Mutations in a minibinder against an AP2/ERF domain-containing protein

The target was an AP2/ERF domain-containing protein from Eubacteriales.

Target sequence: MRNSFEYSSDRQSLRIFFRNGSFFLIDAEDFPAVSQRTWSLGKRGYPVSHTSRKMPGGARTEPLHRYLMKPEPGYEVDHISGNKLDNRRKNLRICSHQQNMFNQRIRCTNSSGYQGVSYHKKAEKYEAYISRDGKKIYLGLFISAEAAAAARDRAASRLYGEYANLNIRRESS

Starting binder sequence: PRIVEVNGYTLTIFIERGPDGRDYYIVQMRYKGSPEVLHELKWLVDEWSFDEVVSLARQLAEVLLQ

A model of the two together, with the target as the first chain:
């Protein structure tokens, strides 16, 4: 990482500096992952990592918030406060995009905090779903967010194997 | 440690090994005549030379201390 950095006064956060003296925030716990890359300010206001390749495959740009949250295909990462430079995990949420020609919908991991889980108001239950190839696959309705998250994690393990981004990380499960 | 004087402030520069086993340039920024460290910035030694860090730190100090 070519960026300079300093701890914030609470020591729980890091300021990572761009060349112009502006900075972005991360949780200090994320420094090992963030320090693997060099970050610049992207034209849409996100911190981005740029990998240049002289071989076929070309240059790659990866936004920091996606690098940190590792959303599965068909999901986006949103900044809760709208501050694109605050990349502490409490300011990040995973949102789904359901694309239809006439209706675009965004579903976020609101109070549940689980990927692939949303509250179904009419049923008063938690909906579990998984995205594959940009399509949403519904896994059912559950009485708790944790039950929905477990169901989604099982489906993710079947579809993505070792690359699945699980909500629940348990030794016995 | 090396000391660089810049327009009303002082940069103190030294090398320290982080808990990750990598070496960092540490730059402490103070107003002249003050013992208070206002900023403590770090650069990876493997990525930068001393002269490059001095140049970058002078540029950042003009932004951060104004």
């Amino acid at each position: 990482m070519r960026n300079s950095f300093e701890y914030s006064s609470d020591r729980q956060s890091l300021r990572i500096f761009f060349r112009n003296g502006s900075f972005f925030l991360i949780d200090a716990e994320d420094f090992p992952a963030v320090s693997q890359r060099t970050w610049s300010l992207g034209k849409r206001g996100y911190p981005v990592s740029h990998t240049s390749r002289k071989m076929p495959g070309g240059a790659r740009t990866e936004p920091l918030h996606r690098y940190l949250m590792k959303p599965e295909p068909g999901y986006e990462v949103d900044h809760i406060s709208g501050n694109k430079l605050d990349n502490r995990r409490k300011n990040l949420r995973i949102c789904s995009h359901q694309q239809n020609m006439f209706n675009q919908r965004i579903r976020c991991t609101n109070s549940s905090g689980y990927q692939g889980v949303s509250y179904h108001k009419k049923a008063e239950k938690y909906e579990a779903y998984i995205s594959r190839d940009g399509k949403k696959i519904y896994l059912g309705l559950f009485i708790s967010a944790e039950a929905a998250a477990a169901a989604r994690d099982r489906a993710a393990s079947r579809l993505y194997g070792e690359y699945a981004n699980l909500n629940i990380r348990r030794e016995s499960s | 440690p090396r000391i660089v004087e810049v327009n009303g402030y002082t940069l103190t520069i030294f090398i320290e090994r982080g808990p990750d086993g990598r070496d960092y340039y540490i730059v402490q920024m103070r107003y002249k005549g003050s013992p208070e460290v206002l900023h403590e910035l770090k650069w990876l030694v493997d990525e930068w030379s001393f002269d490059e860090v001095v140049s970058l730190a002078r540029q950042l100090a003009e932004v951060l201390l104004q």

All structures and binding effects reported here, however plausible, were computed rather than measured.

Trial 1. Binder Glu40 was changed to Ala and Leu41 to Met, both in strand 4. Glu40 had made a backbone hydrogen bond to target Glu6, and Leu41 had rested against target Glu6 and Phe17. Modeling suggested that the binder lost affinity, so the starting design remained the parent sequence. The variant docked differently, with Met41 against target Leu139, perhaps because the original strand contacts were weakened.

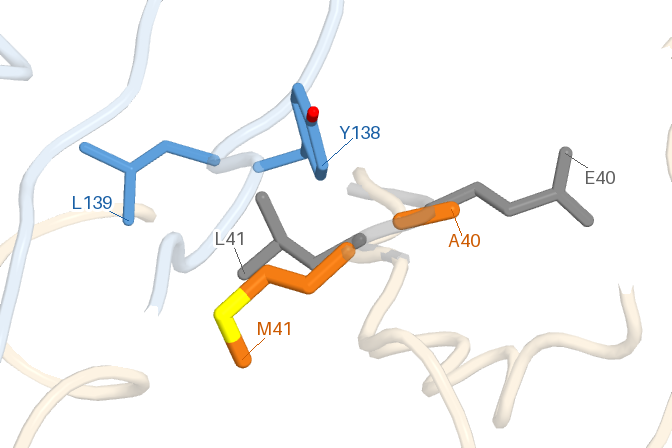
Leu41 to Met and Glu40 to Ala near target Tyr138 and Leu139, with the old binder overlaid on the new pose (old side chains gray, new orange, target blue). In every panel, a dashed line is a polar contact in that particular model; the discussion ignores those that don't recur across predictions.

Trial 2. Binder Leu56, a helix residue that grazed target Arg19, was changed to Phe. The binder was predicted to hold the target far less firmly, and the mutation was dropped. Phe56 made fuller contact with that arginine, which did not explain the loss.

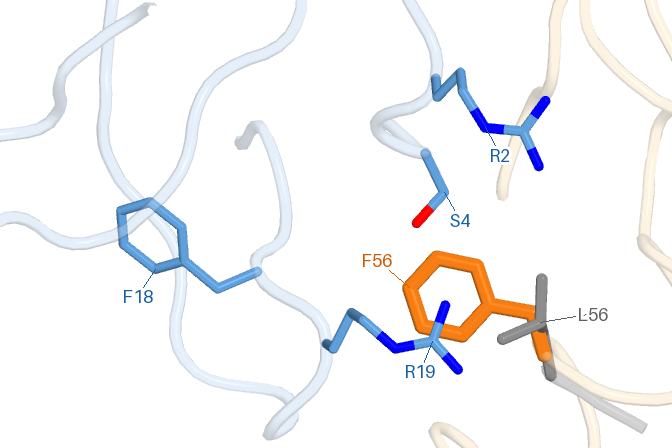
Leu56 to Phe, with target Arg2, Ser4, Phe18 and Arg19.

Trial 3. Binder Glu40 was changed to Asp and Lys42 to Glu. Glu40 had bonded to target Glu6, while Lys42 had lain against target Phe5 and paired with its backbone. Predicted association was strongly disfavored relative to the parent sequence, which was kept. No reliable binding geometry emerged, and the mutations' effects could not be separated.

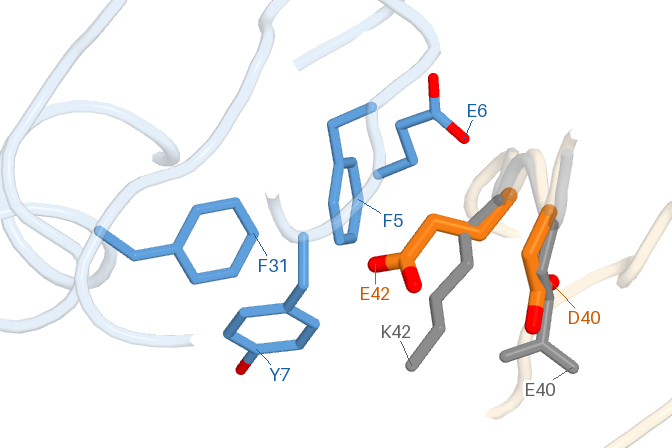
Lys42 to Glu and Glu40 to Asp, overlaid on the earlier pose, with target Phe5, Glu6, Tyr7 and Phe31.

Trial 4. Binder Leu41, against target Glu6 and Phe17, was changed to Trp, and binder Lys42, paired with target Phe5, to Arg. Together they made a better predicted binder, which became the parent sequence. The old contacts persisted, Arg42 added target Tyr7 despite lying near the like-charged target Arg11, and binder Leu60 reached target Phe17. The larger side chains may have covered more of this aromatic surface, though neither could be credited alone.

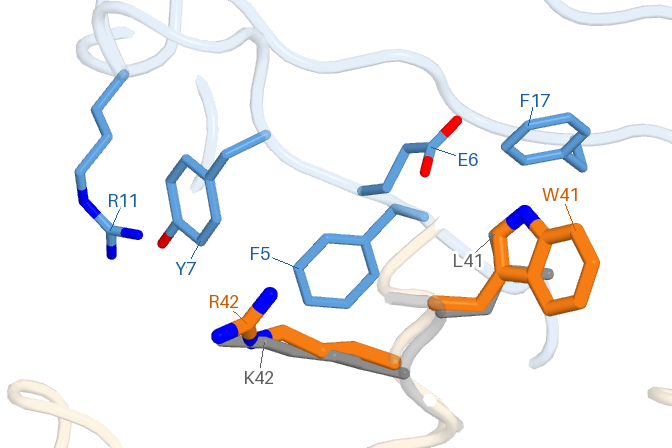
Lys42 to Arg and Leu41 to Trp, with target Phe5, Glu6, Tyr7, Arg11 and Phe17.

Trial 5. Binder Arg22 in strand 3, hydrogen-bonded to target Ser35, was changed to Tyr, and binder Leu60 in the helix, touching target Phe17 and Gly21, to Glu. Modeling suggested a large loss of affinity, and both were discarded. The binder could not be placed reliably. A lost hydrogen bond or a charge beside a hydrophobic ring could have contributed.

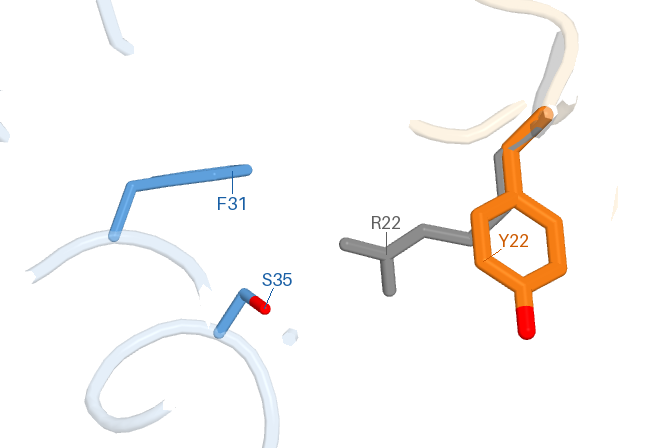
Arg22 to Tyr, overlaid on the earlier pose, with target Phe31 and Ser35.

Trial 6. Binder Arg42, lying against target Phe5 and Tyr7 and near target Arg11, was changed to Glu. The binder was expected to hold the target much less firmly, so Arg42 stayed. The docking became uncertain. Although Glu offered a charge complementary to the nearby arginine, a long cationic side chain probably suited the aromatic rings better.

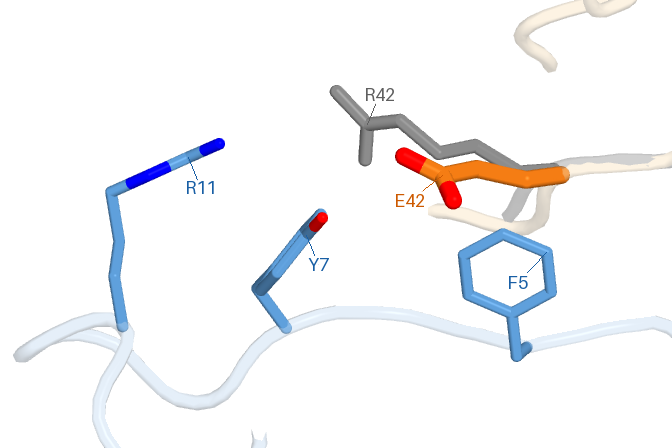
Arg42 to Glu, overlaid on the earlier pose, with target Phe5, Tyr7 and Arg11.

Trial 7. Binder Glu40, bonded to target Glu6, was changed to Asp, and binder Arg42, against target Phe5 and Tyr7, to Met. Computed association was strongly disfavored, and the parent sequence stood. No dependable complex was found. Met may have been an inadequate substitute for Arg, but Asp40 could equally have been responsible.

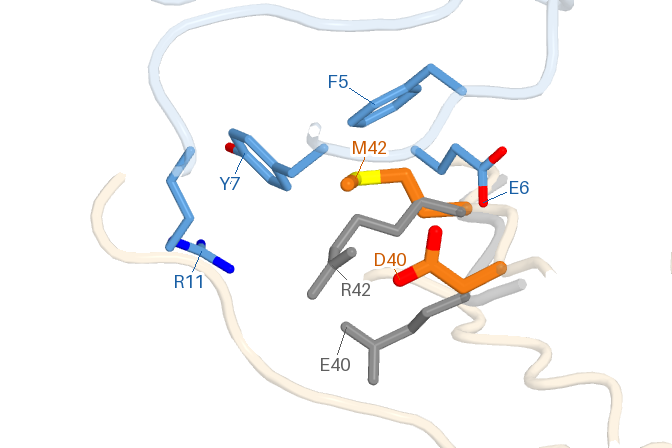
Arg42 to Met and Glu40 to Asp, overlaid on the earlier pose, with target Phe5, Glu6, Tyr7 and Arg11.

Trial 8. Binder Arg22, hydrogen-bonded to target Ser35, was changed to Val. This made a far poorer predicted binder and was not retained. Val22 kept no consistent contact with the target, presumably because a short, nonpolar side chain could neither reach the serine nor bond to it.

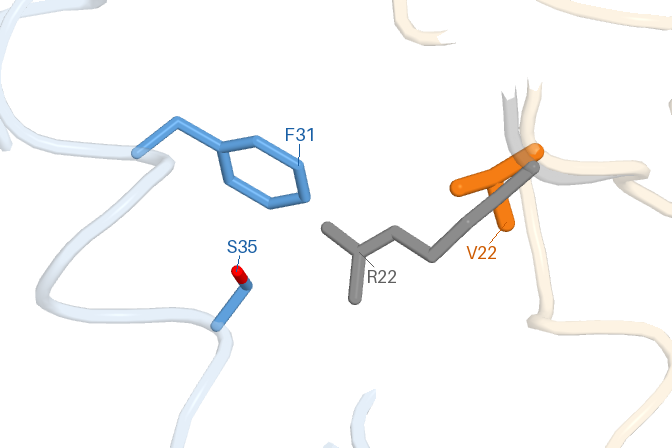
Arg22 to Val, with target Phe31 and Ser35.

Trial 9. Binder Trp41, resting against target Glu6 and Phe17, was changed to Arg. Modeling suggested that the binder gained affinity, and it became the parent sequence. Arg41 formed a salt bridge with target Glu6, hydrogen-bonded to target Ser4, and lay along target Phe5 and Phe17. In a binder loop, Pro19 and Asp20 met target Phe31, and Asp20 also met target Pro32. These gains apparently outweighed losing the bonds from binder His39 and Glu40 to target Glu6 and the packing of binder Leu44 against target Met1.

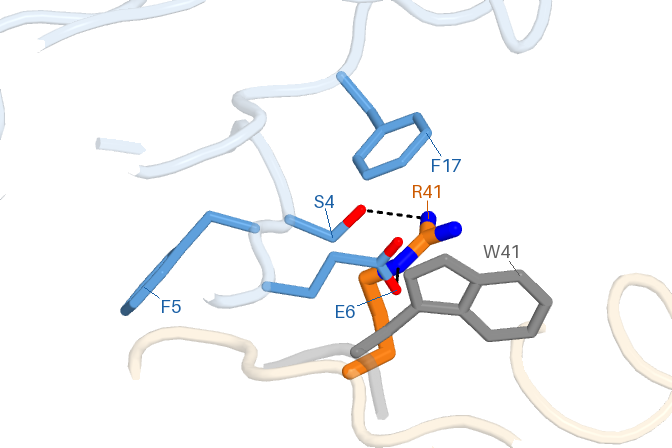
Trp41 to Arg, with target Ser4, Phe5, Glu6 and Phe17.

Trial 10. Binder Arg41, bonded to target Ser4 and Glu6, was changed to Tyr. The binder was predicted to hold the target far less firmly, so Arg41 stayed. Tyr41 touched target Glu6 and Phe17, and binder His39 and Glu40 regained their bonds, while binder Asp20 left target Pro32. Ring packing seemingly could not replace the arginine's polar interactions.

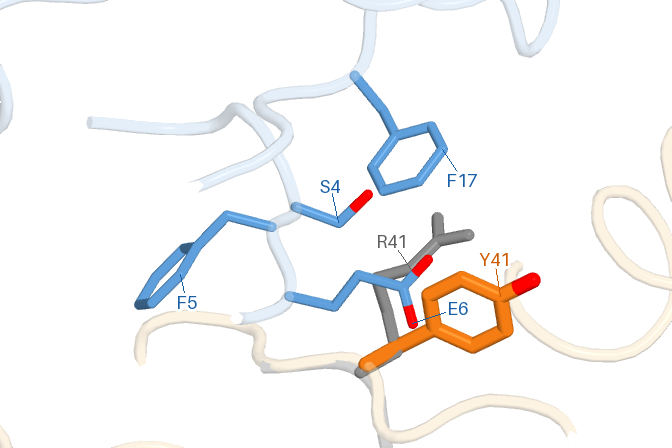
Arg41 to Tyr, with target Ser4, Phe5, Glu6 and Phe17.

Trial 11. Binder Arg42, paired with target Phe5, was changed to Lys, and binder Trp43, against target Ser4, to Pro. Modeled association was heavily disfavored, and neither mutation was kept. The binding geometry was unresolved. Proline lacks a backbone NH and may have distorted the pairing strand, although its effect was not isolated.

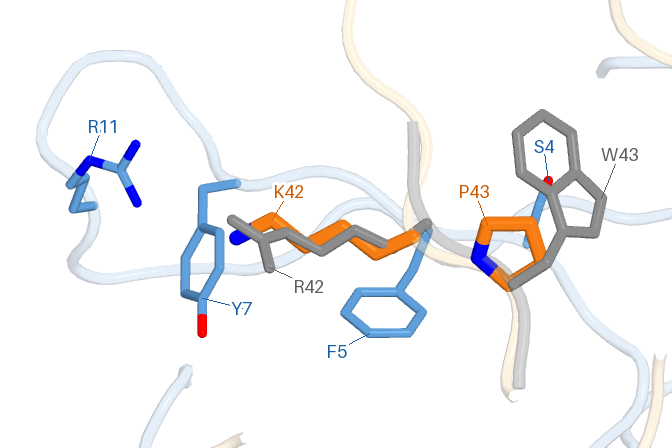
Arg42 to Lys and Trp43 to Pro, overlaid on the earlier pose, with target Ser4, Phe5, Tyr7 and Arg11.

Trial 12. Binder Glu40, by then only brushing target Phe5, Glu6 and Arg11, was changed to Tyr. This made a much poorer predicted binder and was dropped. Tyr40 merely grazed target Glu6. Such light contacts did not account for so large a loss.

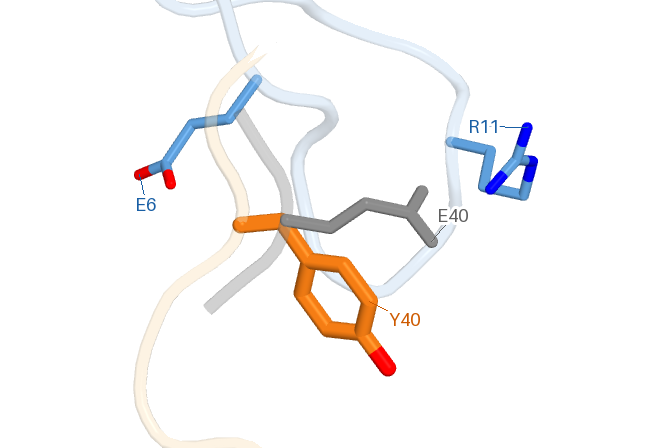
Glu40 to Tyr, with target Glu6 and Arg11.

Trial 13. Binder Tyr24 in strand 3, against target Phe5 and Phe31, was changed to Phe, and binder Glu47, a loop residue salt-bridged and hydrogen-bonded to target Arg2, to Ile. Modeling suggested a sharp loss of affinity, and the parent sequence stood. Phe24 retained only target Phe5, and Ile47 touched target Met1 and Arg2 without polar bonds. Binder Pro19 left target Phe31, and binder Asp20 lost a hydrogen bond to target Ser35. The missing salt bridge was one plausible contributor.

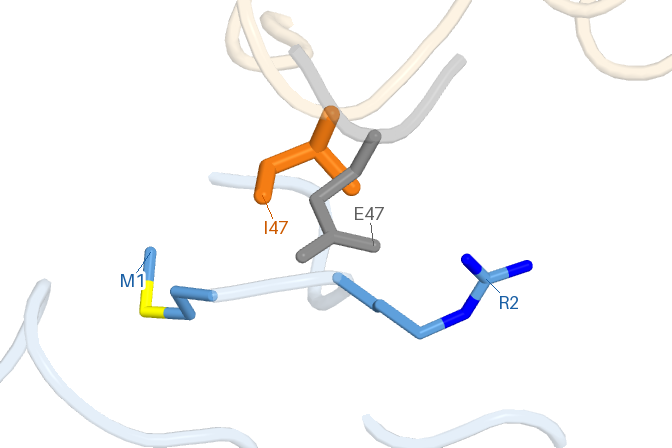
Glu47 to Ile, with target Met1 and Arg2.

Trial 14. Binder Arg41, the salt-bridge partner of target Glu6, was changed to Glu. The binder was expected to hold the target far less firmly, and the mutation was discarded. No trustworthy placement emerged, probably because attraction to the target's carboxylate had become repulsion.

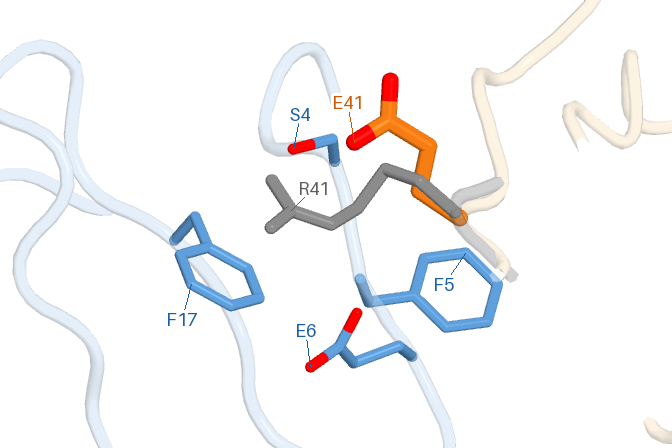
Arg41 to Glu, overlaid on the earlier pose, with target Ser4, Phe5, Glu6 and Phe17.

Trial 15. Binder Asp20, contacting target Phe31, Pro32 and Ser35, was changed to Thr, and binder Arg41, bonded to target Ser4 and Glu6, to Glu. Predicted association was strongly disfavored, and neither was retained. The docking was again uncertain. Glu41 alone had already caused a large loss, so little could be inferred about Thr20.

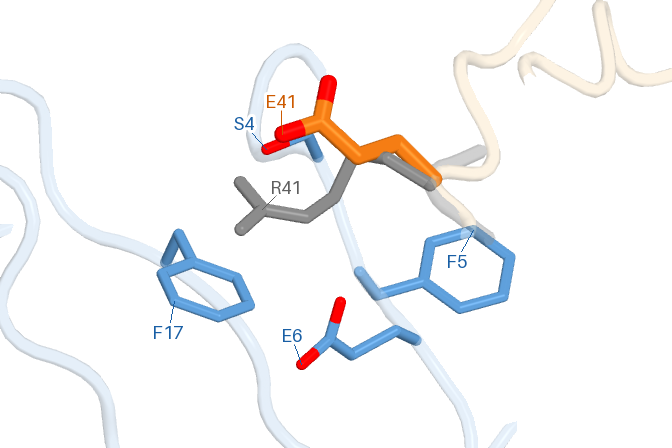
Arg41 to Glu in the double mutant, overlaid on the earlier pose, with target Ser4, Phe5, Glu6 and Phe17.

Trial 16. Binder Arg22, bonded to the backbone of target Ser35, was changed to Tyr, and binder Arg41, bonded to target Ser4 and Glu6, to His. The pair made a far poorer predicted binder and was dropped. His41 kept the hydrogen bond and packing but not the salt bridge, and binder His39 bonded to target Glu6 again. Tyr22 made no lasting contact, and binder Pro19 and Asp20 lost their packing around target Phe31. Either mutation could have contributed.

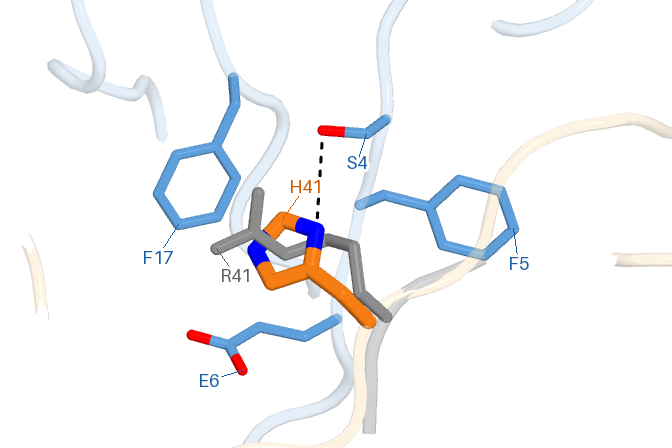
Arg41 to His, with target Ser4, Phe5, Glu6 and Phe17.

Trial 17. Binder Leu44 in strand 4, lightly touching target Met1, was changed to Gly. Modeling suggested that the binder gained affinity, and the mutation was kept. Gly44 had no persistent target contact, but binder Glu47 now lay against target Met1 and hydrogen-bonded to its backbone. Removing the side chain may have let the target's N-terminal end settle closer.

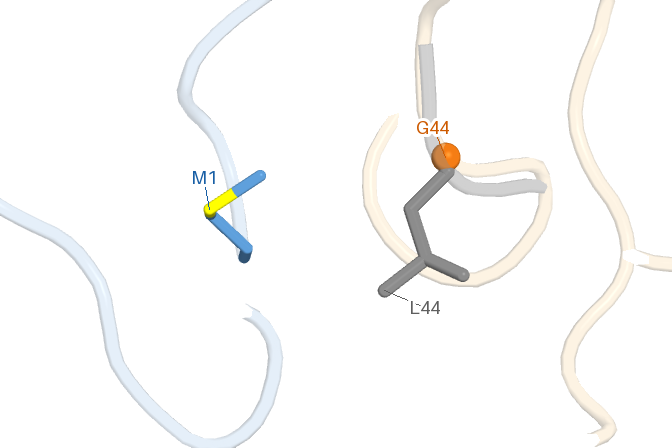
Leu44 to Gly, with target Met1.

The best design carried Leu41 to Arg, Lys42 to Arg and Leu44 to Gly. It was predicted to bind far better than the start, with a confidently modeled interface.

Final binder sequence: PRIVEVNGYTLTIFIERGPDGRDYYIVQMRYKGSPEVLHERRWGVDEWSFDEVVSLARQLAEVLLQ

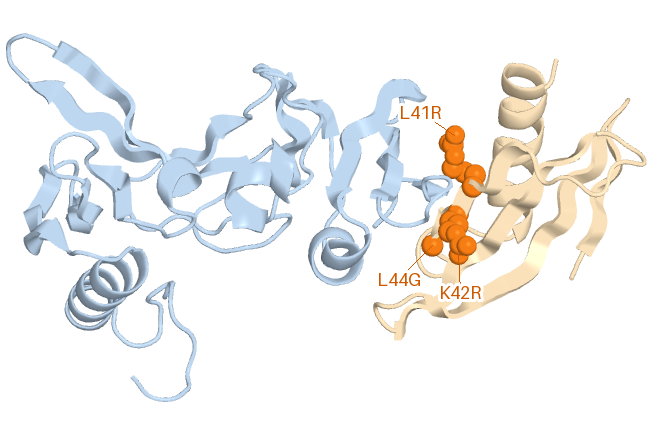
The final complex, with the target pale blue, the binder pale orange, and side chains that differ from the start as orange spheres.

The predictions favored a binder strand paired with the backbone of target Phe5. On that strand, they preferred Arg41, for its bonds to target Ser4 and Glu6, and a long cationic residue at 42 against target Phe5 and Tyr7. Gly was preferred to Leu at binder position 44. Binder Trp43 covered target Ser4, while binder Glu47 and Trp48 held target Arg2, though none of these was tested alone. At the target helix, binder Pro19, Asp20 and Tyr24 met target Phe31, and binder position 22 favored the long hydrogen-bond donor Arg, reaching target Ser35 and Gln36. In the binder, the predictions disfavored Glu at 41 or 42, aromatics in place of Arg41, Val at 22, Tyr at 40 and Phe at 56. Pro43, Ile47 and Glu60 were also suspect, but appeared only alongside other mutations.